Interface mutations in a minibinder against an Actinomycetota toxin

The starting design was a 94-residue minibinder that set two helices against a patch of loops and strands on its target, a toxin from Actinomycetota. All structures and binding effects here were predicted, and experiments might show otherwise.

Target sequence: MRPQWGEVWWCDTVTAGRRPCVVLSRNAAISRLDKVLVVPATTTVRGLESEVELDPDHDAVPRWCVLNLDTPEVLPRSAFSERVGSLSFDRMQQVCRALAAAVDCR

Starting design: GSEEKEKKFEGELEDLQKNLKTLEEFSEELKEKEELTDEDKDRFLRMAYFFYKRLQNLADRMERSGPSEELVREWEELLDAAEGLLPEFQKKAR

In silico complex, binder last:
């Protein structure tokens, strides 16, 4: 029952209660650490380069949402309750690019 | 059933209404500016793009389900409101 990179889980978030969250931590870090870096899903669209759209027809999310990579969270494993699925590799590449924009690493 | 699908679509329309309100508020903010930056234009266009894409996706799913006349009208009102924002933004951006 260990979260893995690119998975979508229901999590108790720090700022917004229970949300679907995408796992950003690499698997090697997850295996060694209690804390996991995630990005919670939101329905609020801000028009930022750091946003990735997710679509329930193609992505493992319960409804249409965006990931805002400007607002990631670090959660303990105890915050993870239910696995929804995994995002495709192509979607995770979009997430990585959005995170790079969020931290100004381009 | 059919009633459950109607409630799901209604919920999505409510989410879109909130996003439209945010887009409208941003449009009003931009009207107050003497000069629009490239970032302002890009941000507005990204918000508009996400809104239209989601609105189109919802229409496709609703059409497959045979939506009530009320759902169709709510959808059309959202589209009309959003289209009203684009001409004004384009006019200001020139």
């Amino acid at each position: 029952m260990r979260p893995q990179w690119g998975e979508v889980w229901w999590c108790d978030t720090v700022t917004a209660g229970r949300r679907p969250c995408v796992v950003l931590s690499r698997n090697a870090a997850i295996s060694r650490l209690d804390k996991v870096l995630v990005v919670p899903a939101t329905t609020t669209v801000r028009g930022l380069e750091s946003e990735v759209e997710l679509d329930p027809d193609h992505d493992a999310v319960p409804r249409w949402c965006v990931l805002n990579l400007d607002t990631p969270e670090v959660l303990p494993r105890s915050a993870f309750s239910e696995r929804v699925g995994s995002l495709s590799f192509d979607r995770m590449q979009q997430v990585c690019r959005a995170l790079a924009a969020a931290v100004d690493c381009r | 059933g059919s009633e459950e699908k109607e409630k799901k679509f209604e919920g999505e329309l409510e989410d879109l209404q909130k996003n439209l309100k945010t887009l409208e508020e941003f449009s009003e903010e931009l009207k107050e500016k003497e000069e629009l930056t490239d970032e302002d234009k890009d941000r507005f266009l990204r918000m508009a793009y996400f809104f239209y894409k989601r609105l189109q996706n919802l229409a496709d799913r609703m059409e497959r389900s045979g939506p009530s006349e009320e759902l169709v009208r709510e959808w059309e009102e959202l589209l009309d409101a959003a289209e009203g924002l684009l001409p004004e933004f384009q006019k200001k951006a020139r």

On binder helix 1, Asp15 formed a salt bridge with target Arg63, and Asn19 hydrogen-bonded to the target backbone at Thr43 and Val45. On helix 2, Arg43, Arg46, Met47 and Phe50 lay along the target loop from Val45 to Glu49, while Lys53 paired with target Glu53 and Arg54 rested against target Trp64. Each round mutated the running best, and only improvements were carried forward.

In round 1, the predicted outcome of R54K for target engagement was a loss. Binder Arg54 had lain against target Trp64, and the lysine variant could not be placed reliably. Lysine may cover an indole ring less well while still bringing a charge beside it.

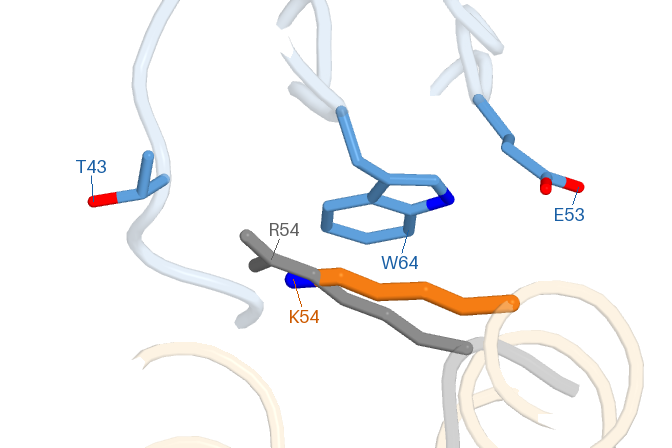
R54K beside target Thr43, Glu53 and Trp64, with the old side chain gray, the new one orange and target residues blue. Each close-up shows one of several predicted models, with close polar atoms joined by dashes; the text follows the consensus of the predictions, so the two can differ.

Round 2 combined R43H and K53W, which left the running best as the better predicted binder. Binder Arg43 had hydrogen-bonded to the backbone of target Arg46, and binder Lys53 had paired with target Glu53. The variant had no dependable pose, and neither mutation could be blamed alone.

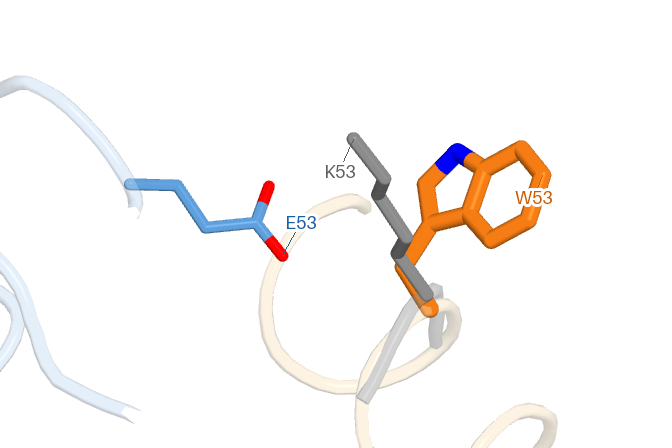
K53W, laid onto the earlier design's pose, near target Glu53.

With R46Q in round 3, the binder was expected to bind worse. Binder Arg46 had hydrogen-bonded to the backbone of target Gly47 and formed a salt bridge with target Glu49. Shorter, neutral glutamine probably could not do both, and the variant's placement was uncertain.

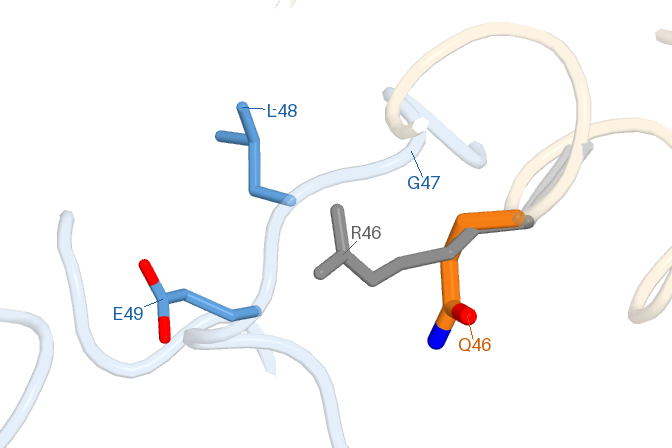
R46Q near target Gly47, Leu48 and Glu49.

Judged against the running best, the R54M variant of round 4 had a firmer modelled hold, and it was kept. Methionine lay against target Trp64 as arginine had, and an uncharged, flexible side chain may suit that ring better than either basic residue. Elsewhere, binder Asn57 gained a hydrogen bond to target Asp55, and binder Arg64 a salt bridge to target Asp57.

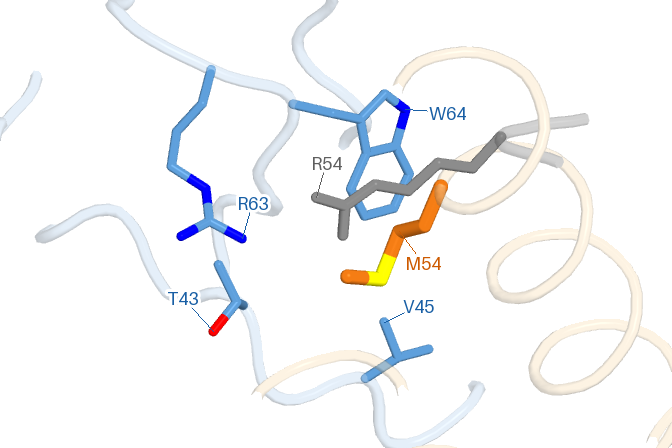
R54M among target Thr43, Val45, Arg63 and Trp64.

In round 5, computed engagement by the E12K variant waned. Binder Glu12 on helix 1 had touched target Arg63, and the variant found no convincing pose. The reversal presumably set two positive charges side by side.

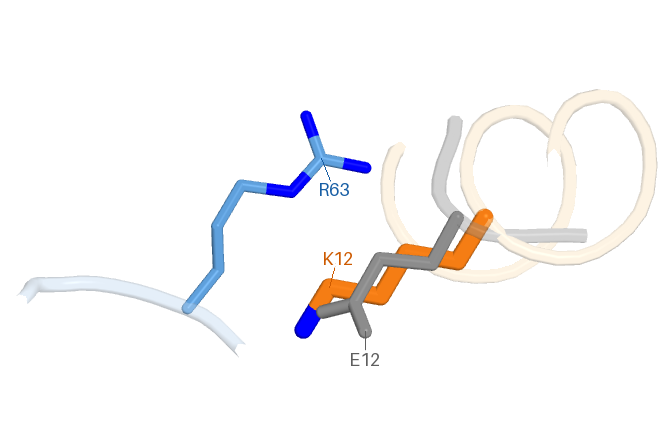
E12K beside target Arg63.

The predicted outcome of F50Y in round 6 was essentially no change, so phenylalanine stayed. Binder Phe50 had contacted target Val45, Glu53 and Trp64, and tyrosine retained the first two. The added hydroxyl brought no apparent benefit.

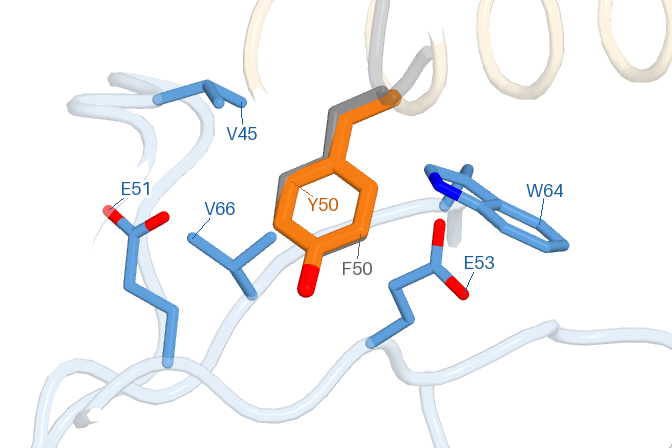
F50Y among target Val45, Glu51, Glu53, Trp64 and Val66.

After M47K in round 7, the running best remained by far the better predicted binder. Binder Met47 had rested against target Arg46, whereas the lysine variant could not be docked with confidence. Repulsion from that arginine was a likely cause.

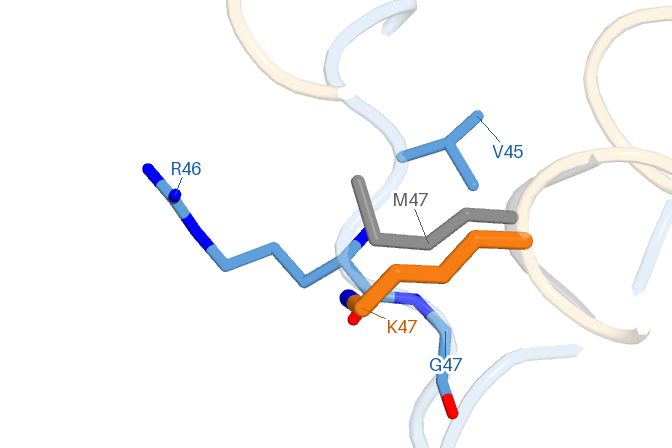
M47K, laid onto the earlier design's pose, near target Val45, Arg46 and Gly47.

With K53R in round 8, the binder was expected to bind far better, and the mutation was carried forward. Arginine preserved lysine's contacts with target Glu53 and Trp64, including the Glu53 salt bridge, and added a bridge to target Asp55. Its longer reach and broad guanidinium group apparently let it serve both carboxylates.

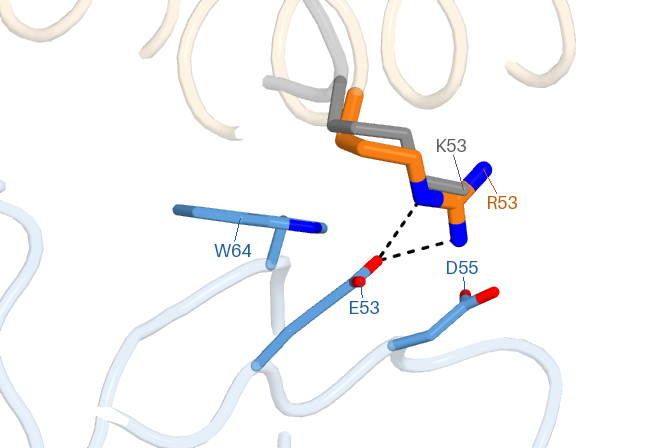
K53R beside target Glu53, Asp55 and Trp64.

Compared with the running best, the M47F variant of round 9 had a far looser modelled hold. Binder Met47 had lain against target Arg46 and Gly47, and no reliable pose emerged with phenylalanine. The contacts did not explain the loss.

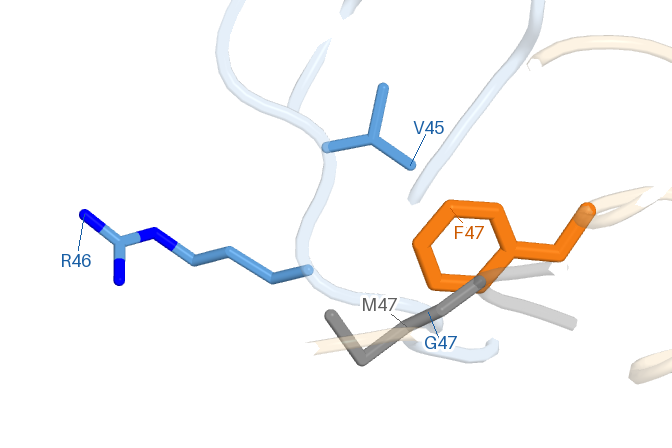
M47F near target Val45, Arg46 and Gly47.

In round 10, computed engagement by the F50G variant fell sharply. Binder Phe50 had contacted target Val45, Glu51 and Trp64, whereas glycine only grazed target Glu53. Binder Met54 gained contact with target Val45, but binder Arg53 and Asn57 lost packing against target Glu53 and Trp64, respectively. Removing the ring probably left a gap in the middle of the interface.

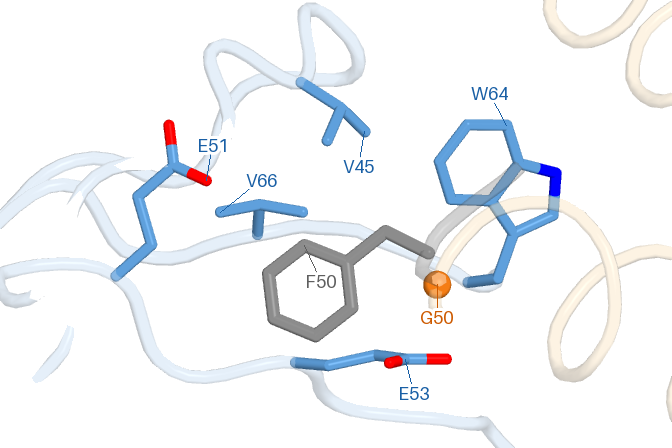
F50G among target Val45, Glu51, Glu53, Trp64 and Val66.

Round 11 paired R43V with Y49M, and the predicted outcome was a large loss. Valine lost the hydrogen bond from binder Arg43 to the backbone of target Arg46 and scarcely reached the loop. Binder Tyr49 had only brushed target Glu53, and methionine there made no lasting contact. Binder Met54 again picked up target Val45. The missing hydrogen bond seemed the likelier cause, although the mutations were not separated.

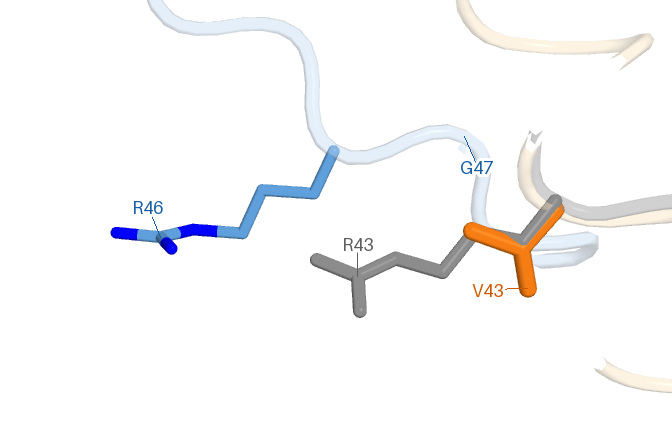
R43V beside target Arg46 and Gly47.

R46M in round 12 left the running best as much the better predicted binder. Binder Arg46 had lain along target Gly47, Leu48 and Glu49 and hydrogen-bonded to the Gly47 backbone. Methionine, whose side chain cannot donate such a bond, merely touched Gly47. A new contact between binder Phe50 and target Glu53 evidently did not compensate.

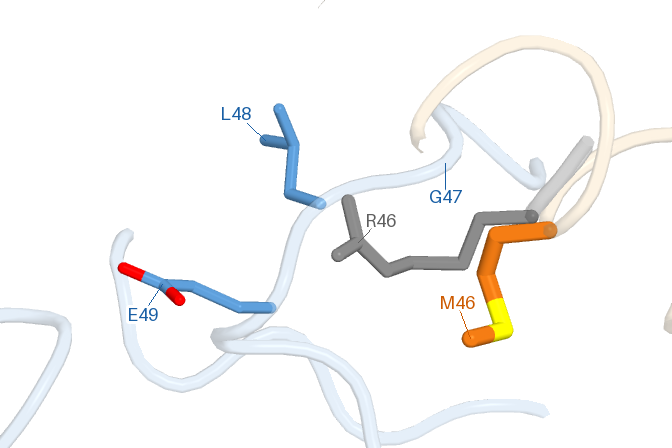
R46M near target Gly47, Leu48 and Glu49.

With R46K in round 13, the binder was expected to bind better, and it became the running best. Lysine still touched target Gly47 and Leu48 but exchanged the Gly47 hydrogen bond for bonds to the target backbone at Leu48 and Glu51. Binder Phe50 also gained contact with target Glu53. The compact ammonium group may fit among the loop's carbonyls better than guanidinium does.

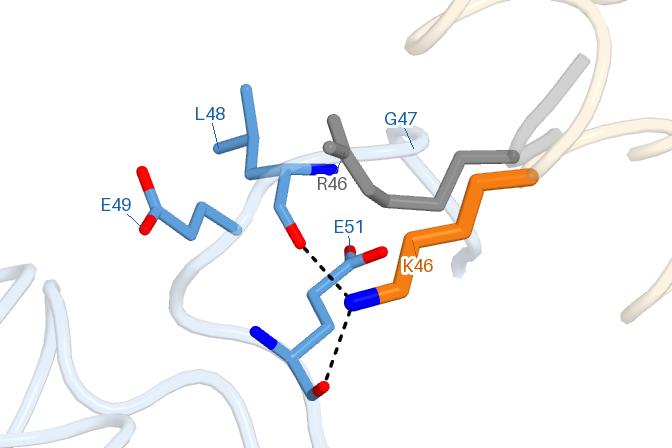
R46K near target Gly47, Leu48, Glu49 and Glu51.

Against the running best, the round 14 variant carrying R43E and N57I had a far looser modelled hold. Binder Arg43 had bonded to the backbone of target Arg46, while binder Asn57 had bonded to target Asp55 and touched target Pro56 and Trp64. The variant's placement was uncertain. Neither new side chain could donate those hydrogen bonds, so either mutation might have contributed.

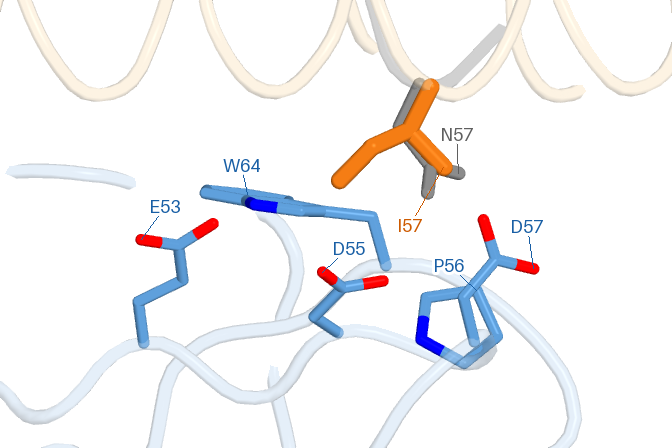
N57I among target Glu53, Asp55, Pro56, Asp57 and Trp64.

In round 15, computed engagement by the R53K variant dropped steeply. Lysine kept the salt bridge to target Glu53 but not the one to Asp55. Binder Asn57 also lost contact with target Pro56, and binder Arg64 its bridge to target Asp57. The reversion supported the inference that arginine's reach to both acids mattered.

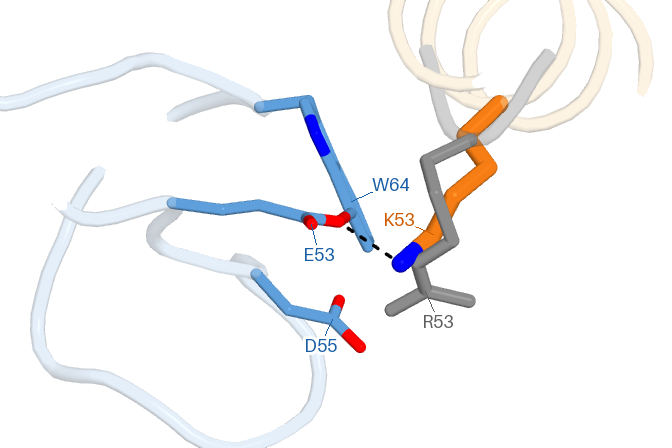
R53K beside target Glu53, Asp55 and Trp64.

The predicted outcome of N57E in round 16 was a large loss. Binder Asn57 had hydrogen-bonded to target Asp55, and the variant lacked a trustworthy pose. Glutamate replaced a donor with a negative charge, which target Asp55 and Asp57 probably repelled.

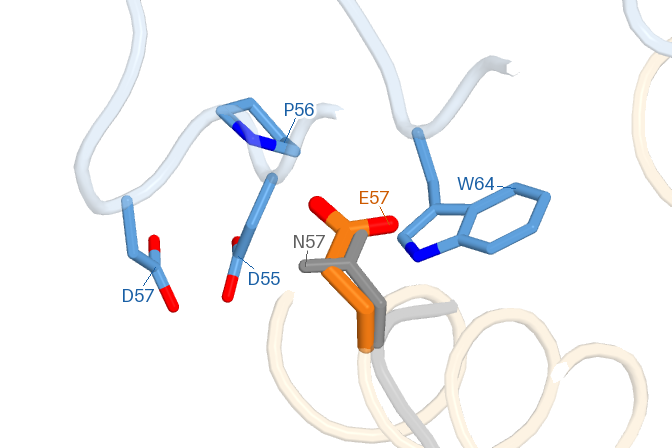
N57E, laid onto the earlier design's pose, near target Asp55, Pro56, Asp57 and Trp64.

When M47F and D60R were made together in round 17, the running best was outperformed in predicted binding, and both were kept. Binder Asp60 had sat near the like charge of target Asp57, whereas arginine formed salt bridges with target Asp55 and Asp57. Binder Phe47 covered target Val45, Arg46 and Gly47, where methionine had touched only Arg46, and binder Phe50 gained contact with target Val52. Since M47F alone had fared badly in round 9, the charge reversal was a plausible source of the gain. However, D60R was never tried alone, and the design had acquired R46K in between.

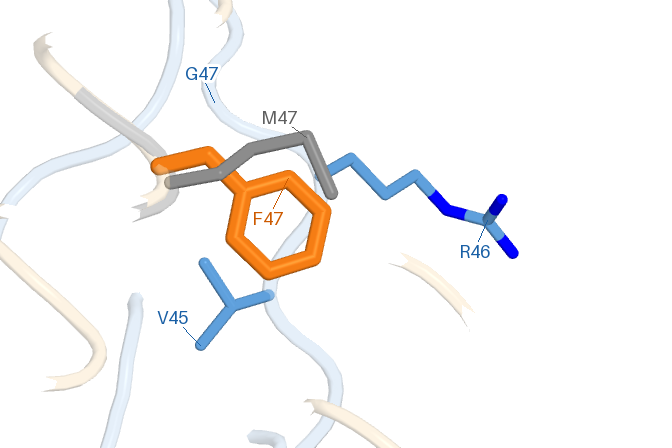
M47F beside target Val45, Arg46 and Gly47.

With K46H in round 18, the binder was expected to bind far worse. Histidine made no lasting target contact, probably being too short to reach the target backbone at Leu48 and Glu51 as lysine had. Binder Glu12 lost packing against target Arg63, and binder Phe50 against target Val52 and Trp64. New contacts from binder Asp15 and Leu16 to target Trp64, and from binder Arg61 to target Pro56, suggested a shifted pose.

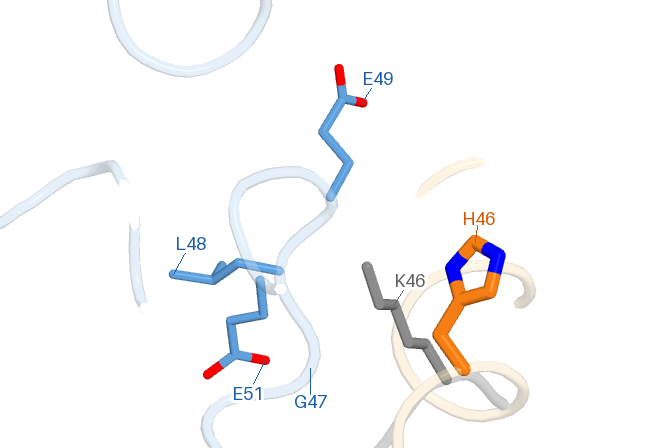
K46H near target Gly47, Leu48, Glu49 and Glu51.

The best design overall came from round 17 and carried R46K, M47F, K53R, R54M and D60R. It was predicted to bind far better than the starting design, with a confidently modelled interface.

Final design: GSEEKEKKFEGELEDLQKNLKTLEEFSEELKEKEELTDEDKDRFLKFAYFFYRMLQNLARRMERSGPSEELVREWEELLDAAEGLLPEFQKKAR

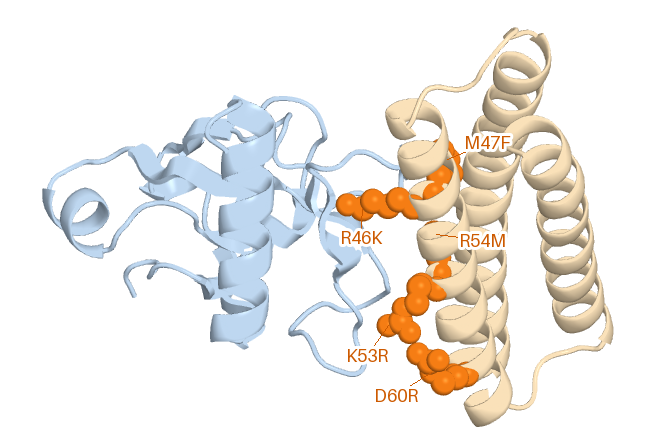
The whole final complex, with the target pale blue, the binder pale orange and side chains that differ from the start as orange spheres.

Overall, the predictions favored a binder whose helix 2 presented a nonpolar centre flanked by hydrogen-bond donors and positive charges. The centre called for an aromatic ring at binder position 50, phenylalanine or tyrosine, against target Val45, and methionine at 54 against target Trp64. The target backbone from Arg46 to Glu51 was best served by long, basic donors, binder Arg43 and Lys46. The target's acidic stretch of Glu53, Asp55 and Asp57 favored binder Arg53, Asn57 and probably Arg60, while binder Phe47 was favored only in the design that also had Lys46 and Arg60. On helix 1, Glu12 and Asp15 paired with target Arg63, and Asn19 bonded to the target backbone. The predictions argued against lysine at binder positions 12 and 47, which faced target arginines, and against an acid at 57, removal of the ring at 50, or shorter, uncharged side chains at 46.